The target is the rhodanese domain of human dual specificity protein phosphatase 10, and the binder is a 124-residue nanobody (VHH).

Target sequence: PSQGPVIIDCRPFMEYNKSHIQGAVHINCADKISRRRLQQGKITVLDLISCREGKDSFKRIFSKEIIVYDENTNEPSRVMPSQPLHIVLESLKREGKEPLVLKGGLSSFKQNHENLCD

Starting nanobody: EVQLVESGGGLVQPGGSLRLSCAASGFTSNIVHIGWFRQAPGQEREFVALIRWRSGSTDYSDSAKGRFTISRDNAKNTVYLQMNSLKPEDTGVYFCAAWERLSEGGYNLVHMYWGQGTQVTVSS

Structure prediction before any mutation:
Amino acid sequence: PSQGPVIIDCRPFMEYNKSHIQGAVHINCADKISRRRLQQGKITVLDLISCREGKDSFKRIFSKEIIVYDENTNEPSRVMPSQPLHIVLESLKREGKEPLVLKGGLSSFKQNHENLCD
Amino acid sequence: EVQLVESGGGLVQPGGSLRLSCAASGFTSNIVHIGWFRQAPGQEREFVALIRWRSGSTDYSDSAKGRFTISRDNAKNTVYLQMNSLKPEDTGVYFCAAWERLSEGGYNLVHMYWGQGTQVTVSS
């Protein structure tokens, strides 16, 4: 198990499945119902993690940073409130976490680190 | 803008030692960590060690504890990984990475920089 940051991919599962940052945990936040429930606090980010290994990773790391990314966001403050990135970030903050956004998303990351994507 | 260049890799026998270097340029006050990762063929890249730039405190993976030491030379903007008691399972490409924290509109961001890696081969 890694002692590094937890990396959360909040893009649709199909896009995650095509390519994602190695080790990133997928959050199933593609549909309106899941997003609404998350906004309302009825479920947590942990509840939307797609696989058991990802859930365990999210629970386990005691001093880790939580890094969240989407396809290409450079300025999280300009993302519409209805978009997955915004909703996930706000939910994590309500849980007492301090998430970090990967600047430029997967697109920017791939330009310089293609060998780190699956 | 930050550039990381690793060096010091090579072929070494089991039980041997190597010292890796990571020279950083374009360094800013916003860099919070520099660390080392490694990747064996067919494996995911795994954490090895990091040093927190301001405090100097360190963290190690379980596999590195007791054998590897991360250190820094602030005057040269260089981070070192001293690797002792090397084993065949330590074989892989070792990458230097740096984390830069940024702020935008009340959100915290991270920009990660990676070097191109240096090969370490532990074999008889």

The site centres on a target strand, Leu100 to Leu102, whose backbone pairs with the nanobody's CDR3 loop. Around it lie the target's Ile67 and Lys103, along with helical segments carrying Pro76, His86, Glu90 and Phe109. Numbering is sequential along each chain and follows no antibody scheme.

All structures and binding outcomes here are computed predictions, not measurements. Each step makes one mutation in the incumbent, the best design so far, and is compared with it.

## Step 1: asparagine 108 to aspartate

Asn108, in the binder's CDR3, rests against target Leu100 and shares a backbone hydrogen bond with target Val101. With aspartate in its place, the modelled interaction gets slightly stronger, and this variant becomes the incumbent.

Asp108 makes the same two contacts. The mutation adds a negative charge with little change in shape, and the contacts do not explain the small gain.

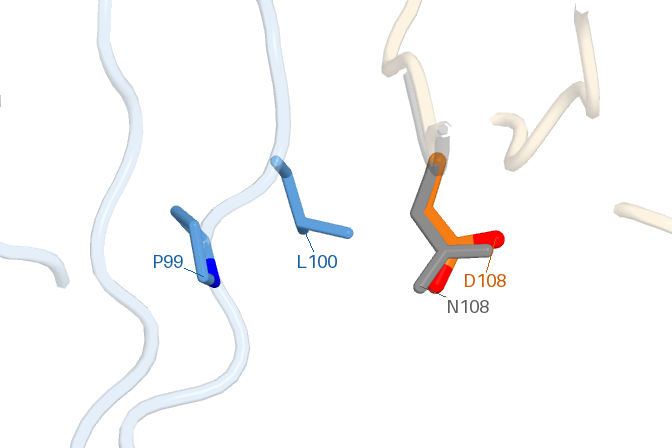
Asparagine 108 to aspartate beside target Pro99 and Leu100, with the old side chain gray, the new one orange and target residues blue. Dashes in these pictures mark polar contacts in a single prediction; the text goes by what most predictions agree on, which may be fewer bonds.

## Step 2: tryptophan 99 to phenylalanine

The binder's Trp99, also in CDR3, lies against target Pro5. Changing it to phenylalanine strengthens the modelled interaction, and the mutation is carried forward.

Phe99 contacts target Ile67 instead. A smaller, wholly nonpolar ring may fit this hydrophobic spot more easily than the bulky indole does.

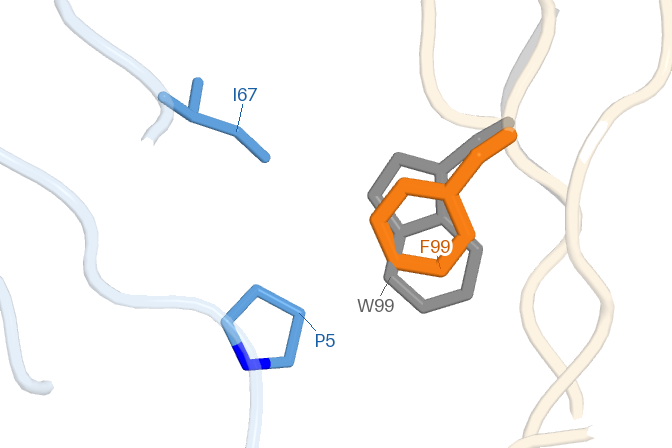
Tryptophan 99 to phenylalanine, with target Pro5 and Ile67.

## Step 3: tyrosine 107 to serine

Tyr107 in CDR3 touches target Pro76, Ser77 and Leu89, and hydrogen bonds to target His86 and Glu90. When serine replaces it, the modelled interaction gets weaker, so the incumbent stands.

Ser107 only grazes target Pro76, and the nanobody shifts on the site. Serine keeps a hydroxyl but probably cannot reach tyrosine's polar partners, and it has no ring to cover the surface on the way.

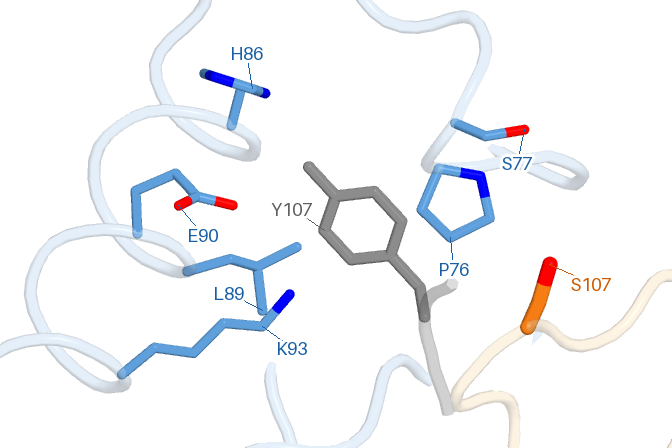
Tyrosine 107 to serine among target Pro76, Ser77, His86, Leu89, Glu90 and Lys93.

## Step 4: valine 32 to isoleucine

Val32 in CDR1 has no consistent contact with the target. Isoleucine here gives a stronger modelled interaction and joins the incumbent.

Ile32 just brushes target Leu100, while binder Tyr107 picks up a contact with target Lys93. The extra carbon may help fill the edge of the interface, although so light a touch is at most a partial explanation.

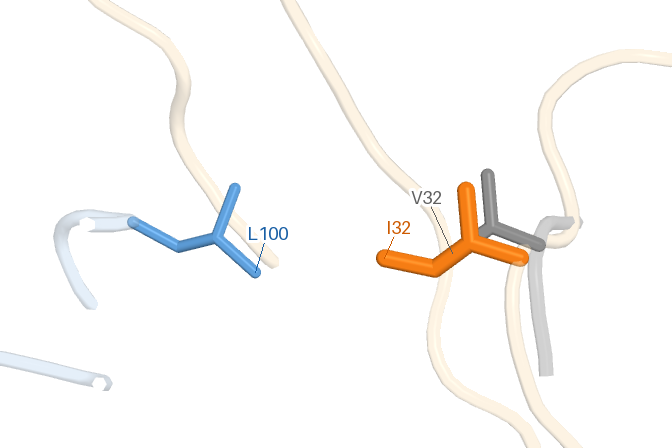
Valine 32 to isoleucine, shown with target Leu100.

## Step 5: arginine 52 to serine

In CDR2, Arg52 forms a salt bridge with target Glu65. The modelled interaction weakens on mutation to serine, and arginine stays.

Ser52 has no lasting contact with the target. The nanobody shifts, its His33 stops packing against target Glu65, and its framework makes new hydrogen bonds elsewhere. The long, positive side chain probably helps hold this side of the binder against the glutamate.

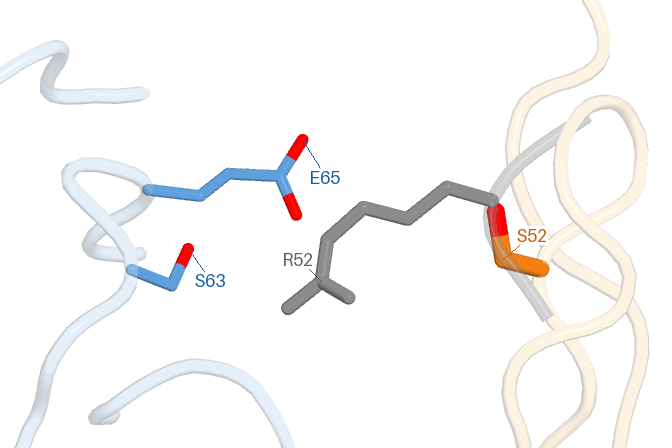
Arginine 52 to serine near target Ser63 and Glu65.

## Step 6: isoleucine 34 to valine

Ile34 in CDR1 makes no stable contact with the target. Shortening it to valine leaves the modelled interaction about the same, and the incumbent is retained.

Val34 does not engage the target either. Some other contacts drop out, including the salt bridge from binder Arg52 to target Glu65, which suggests that losing that bridge is not the whole explanation for step 5.

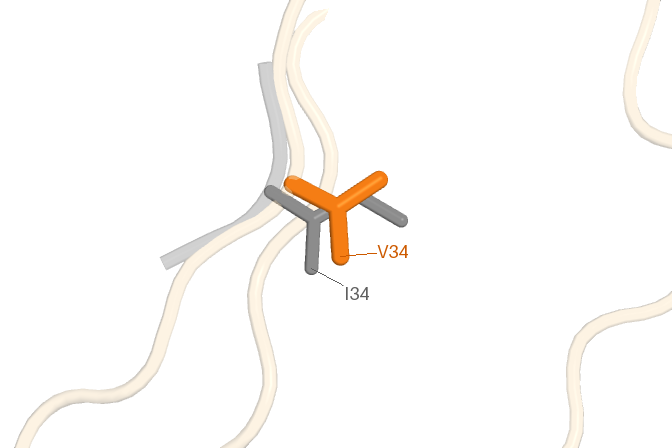
Isoleucine 34 to valine, with no target residue near enough to draw.

## Step 7: tyrosine 107 to serine, with Ile32 present

Binder Tyr107 now touches target Lys93 as well as its partners from step 3. On this incumbent, serine makes little difference to the modelled interaction, and it is not adopted.

Ser107 contacts only target Pro76. New contacts appear elsewhere, including binder Ile32 against target Glu65 and a salt bridge from binder Asp62 to target Arg60. These may offset the missing ring, so the cost of a mutation appears to depend on the design that receives it.

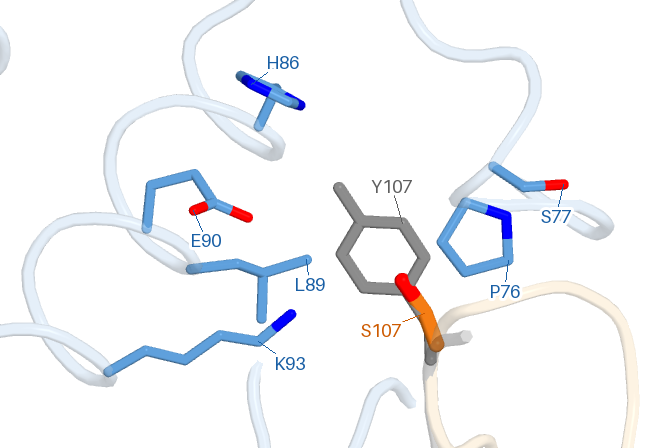
Tyrosine 107 to serine, with target Pro76, Ser77, His86, Leu89, Glu90 and Lys93.

## Step 8: aspartate 108 to arginine

Binder Asp108 sits against target Leu100 and pairs with the backbone of target Val101. Reversing its charge with arginine makes the modelled interaction weaker, so aspartate remains.

Arg108 keeps both contacts and adds a salt bridge to target Glu98. However, binder Phe47 and Asp62 lose target Gln3, and binder Phe99 loses target Ile67. Accommodating the long side chain may cost more across the interface than the new charge pair returns.

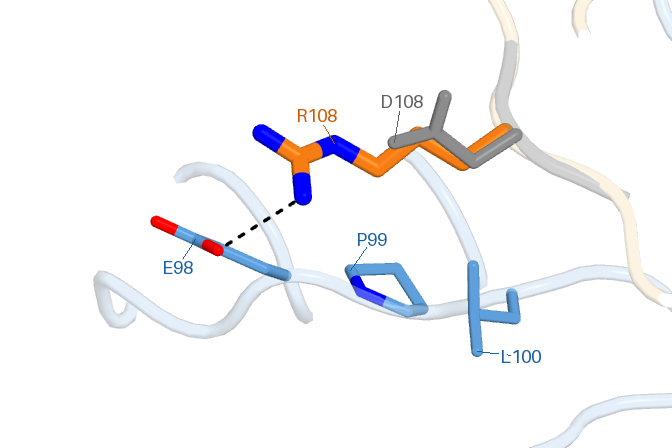
Aspartate 108 to arginine alongside target Glu98, Pro99 and Leu100.

## Step 9: tyrosine 107 to lysine

Binder Tyr107 spans target Pro76, Ser77, Leu89 and Lys93, with hydrogen bonds to target His86 and Glu90. With lysine there, the modelled interaction gets far weaker. The incumbent keeps its tyrosine.

Lys107 leaves that patch and only skims target Glu98, Pro99 and Leu100 as the pose shifts. A flexible, charged chain is probably a poor substitute for a ring on this partly nonpolar surface. Repulsion from target Lys93 could help explain why it fares worse than neutral serine.

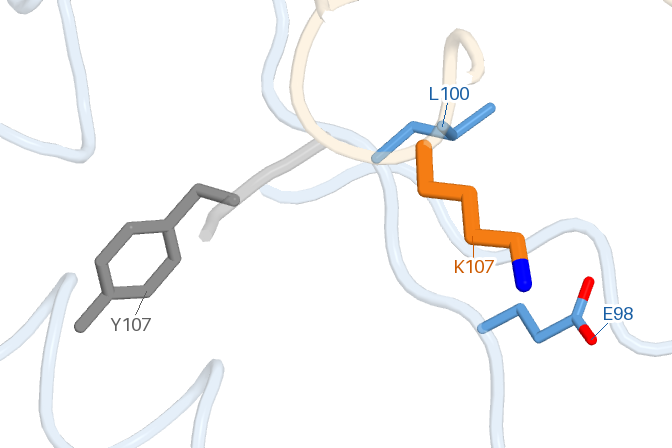
Tyrosine 107 to lysine near target Glu98 and Leu100, with the old binder laid onto the new pose.

## Step 10: glutamate 104 to leucine

Glu104 in CDR3 hydrogen bonds to target Ser77 and touches target Pro76 and Glu75, the latter a like charge. The modelled interaction is essentially unchanged by leucine, which is not carried forward.

Leu104 contacts target Glu65, and the nanobody adopts a different pose. Removing the repulsion might balance the lost hydrogen bonds, but the changed pose makes any local explanation uncertain.

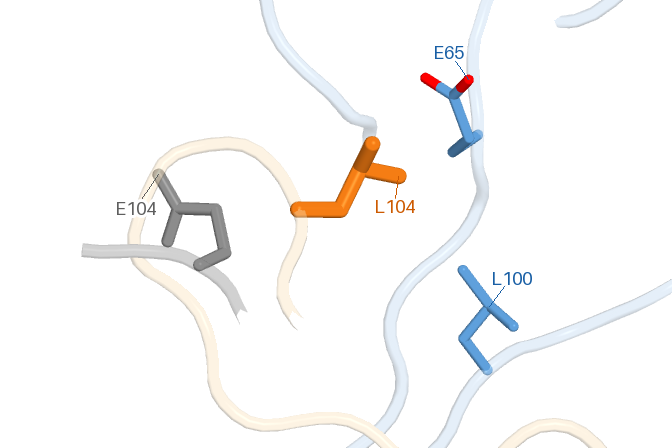
Glutamate 104 to leucine with target Glu65 and Leu100, the old binder superimposed on the new pose.

## Step 11: methionine 112 to arginine

Met112 in CDR3 lightly touches target Ile67, Leu102, Phe109 and His113. Substituting arginine weakens the modelled interaction, and methionine is kept.

Arg112 lies against target Phe109 and hydrogen bonds to the backbone of target Ser108 and Phe109, while the binder shifts. This largely hydrophobic patch probably suits a charged group poorly, even one that finds hydrogen bonds.

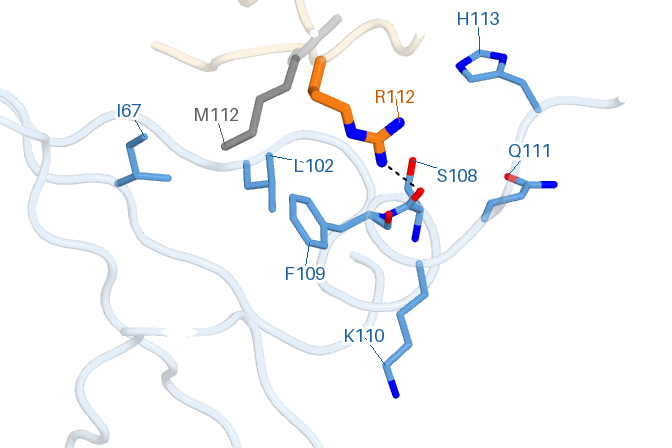
Methionine 112 to arginine among target residues including Ile67, Leu102, Ser108, Phe109 and His113.

## Step 12: methionine 112 to isoleucine

Binder Met112, in loose contact with that same patch, now changes to isoleucine. The modelled interaction holds about level, so the incumbent does not change.

Ile112 sits against target Leu102 and Phe109, and the framework trades some contacts for others. Taken with step 11, this suggests that nonpolar character matters more here than exact shape.

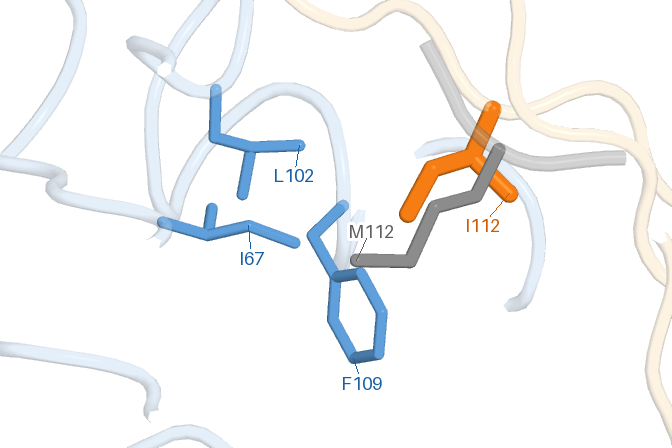
Methionine 112 to isoleucine beside target Ile67, Leu102 and Phe109.

## Step 13: aspartate 108 to asparagine

This mutation returns binder Asp108, which contacts target Leu100 and the Val101 backbone, to the starting residue. No clear change in the modelled interaction follows, and aspartate stays.

Asn108 preserves both contacts, as expected for a similar shape and a bond made through the backbone. The slight advantage of aspartate in step 1 is not evident on this incumbent.

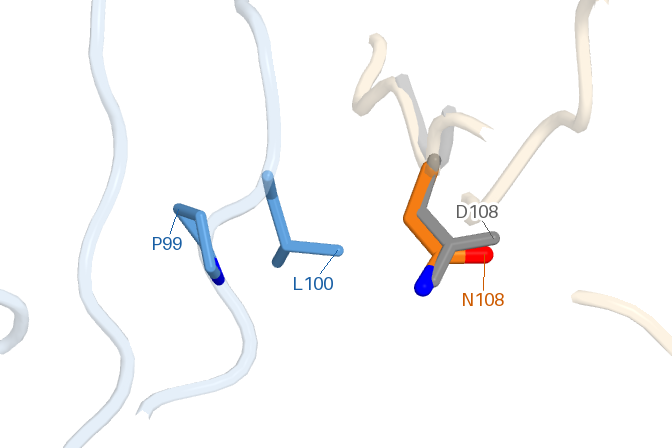
Aspartate 108 to asparagine, with target Pro99 and Leu100.

## Step 14: leucine 102 to aspartate

The binder's own Leu102, in CDR3, leans on target Lys103. Once it becomes aspartate, the modelled interaction gets stronger, and the variant takes over as incumbent.

Asp102 forms a salt bridge with that lysine. Binder His111 also gains contact with it, while binder Ile32 and Phe99 settle against target Leu100 and Pro5, respectively. The likely reason is that a carboxylate complements the lysine's charge, where leucine offers only nonpolar contact.

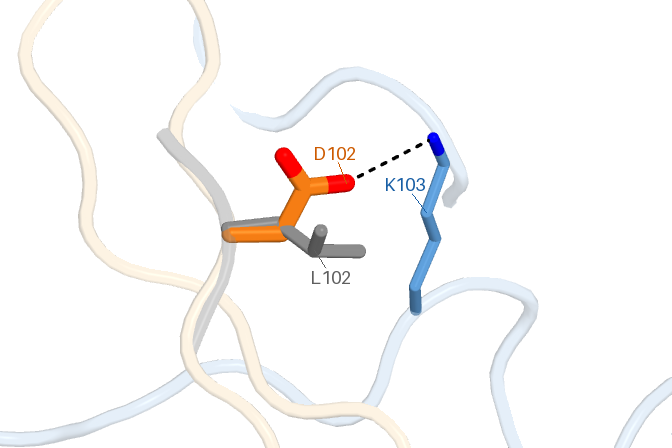
Leucine 102 to aspartate next to target Lys103.

## Step 15: leucine 109 to isoleucine

Leu109 in CDR3 touches target Pro76, Val101 and Lys103. Its isomer isoleucine yields a modelled interaction of similar strength and is not adopted.

Ile109 keeps target Pro76 and Lys103 but loses Val101, and the salt bridge from binder Asp102 disappears. The position seems to tolerate either branching pattern, though the contacts do not explain why these losses cost so little.

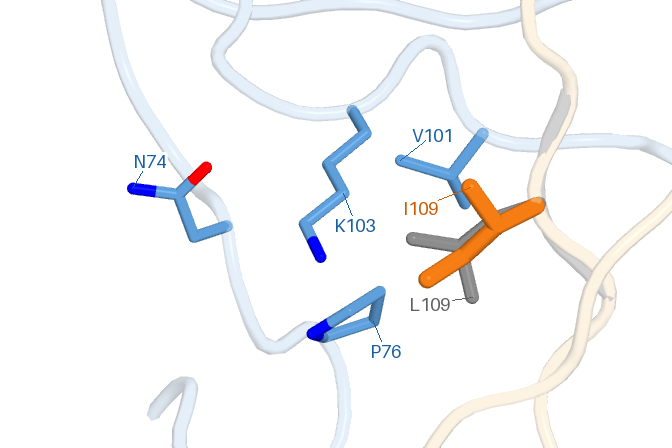
Leucine 109 to isoleucine among target Asn74, Pro76, Val101 and Lys103.

## The resulting design

The best design overall comes from step 14. It carries valine 32 to isoleucine, tryptophan 99 to phenylalanine, leucine 102 to aspartate and asparagine 108 to aspartate. Its modelled interaction is far stronger than that of the start, and its interface is predicted with moderate confidence.

Final nanobody: EVQLVESGGGLVQPGGSLRLSCAASGFTSNIIHIGWFRQAPGQEREFVALIRWRSGSTDYSDSAKGRFTISRDNAKNTVYLQMNSLKPEDTGVYFCAAFERDSEGGYDLVHMYWGQGTQVTVSS

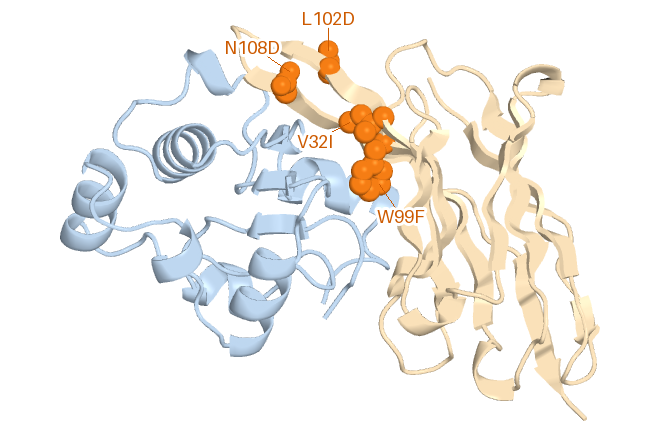
The whole final complex, with the target pale blue, the binder pale orange and side chains that differ from the start as orange spheres.

## What this target wants

The predictions favor a CDR3 that runs along the target strand, with binder positions 108 and 110 making backbone hydrogen bonds to target Val101 and, from 110, to Lys103. Nonpolar binder side chains surround this pairing: phenylalanine over tryptophan at 99, isoleucine over valine at 32, leucine or isoleucine at 109, and methionine or isoleucine at 112. Binder Val110 and Trp114 also pack against the target, but no step tests them.

Around that core, the predictions favor complementary charges, with binder Asp102 facing target Lys103 and binder Arg52 facing target Glu65. Aspartate and asparagine serve about equally at 108. Tyrosine is the safest choice at 107, where it covers target Pro76 and Leu89 and reaches His86 and Glu90, although serine is tolerated in one background.

The binder residues predicted to be worth avoiding are lysine at 107 above all, arginine at 108 or 112, and serine in place of arginine at 52.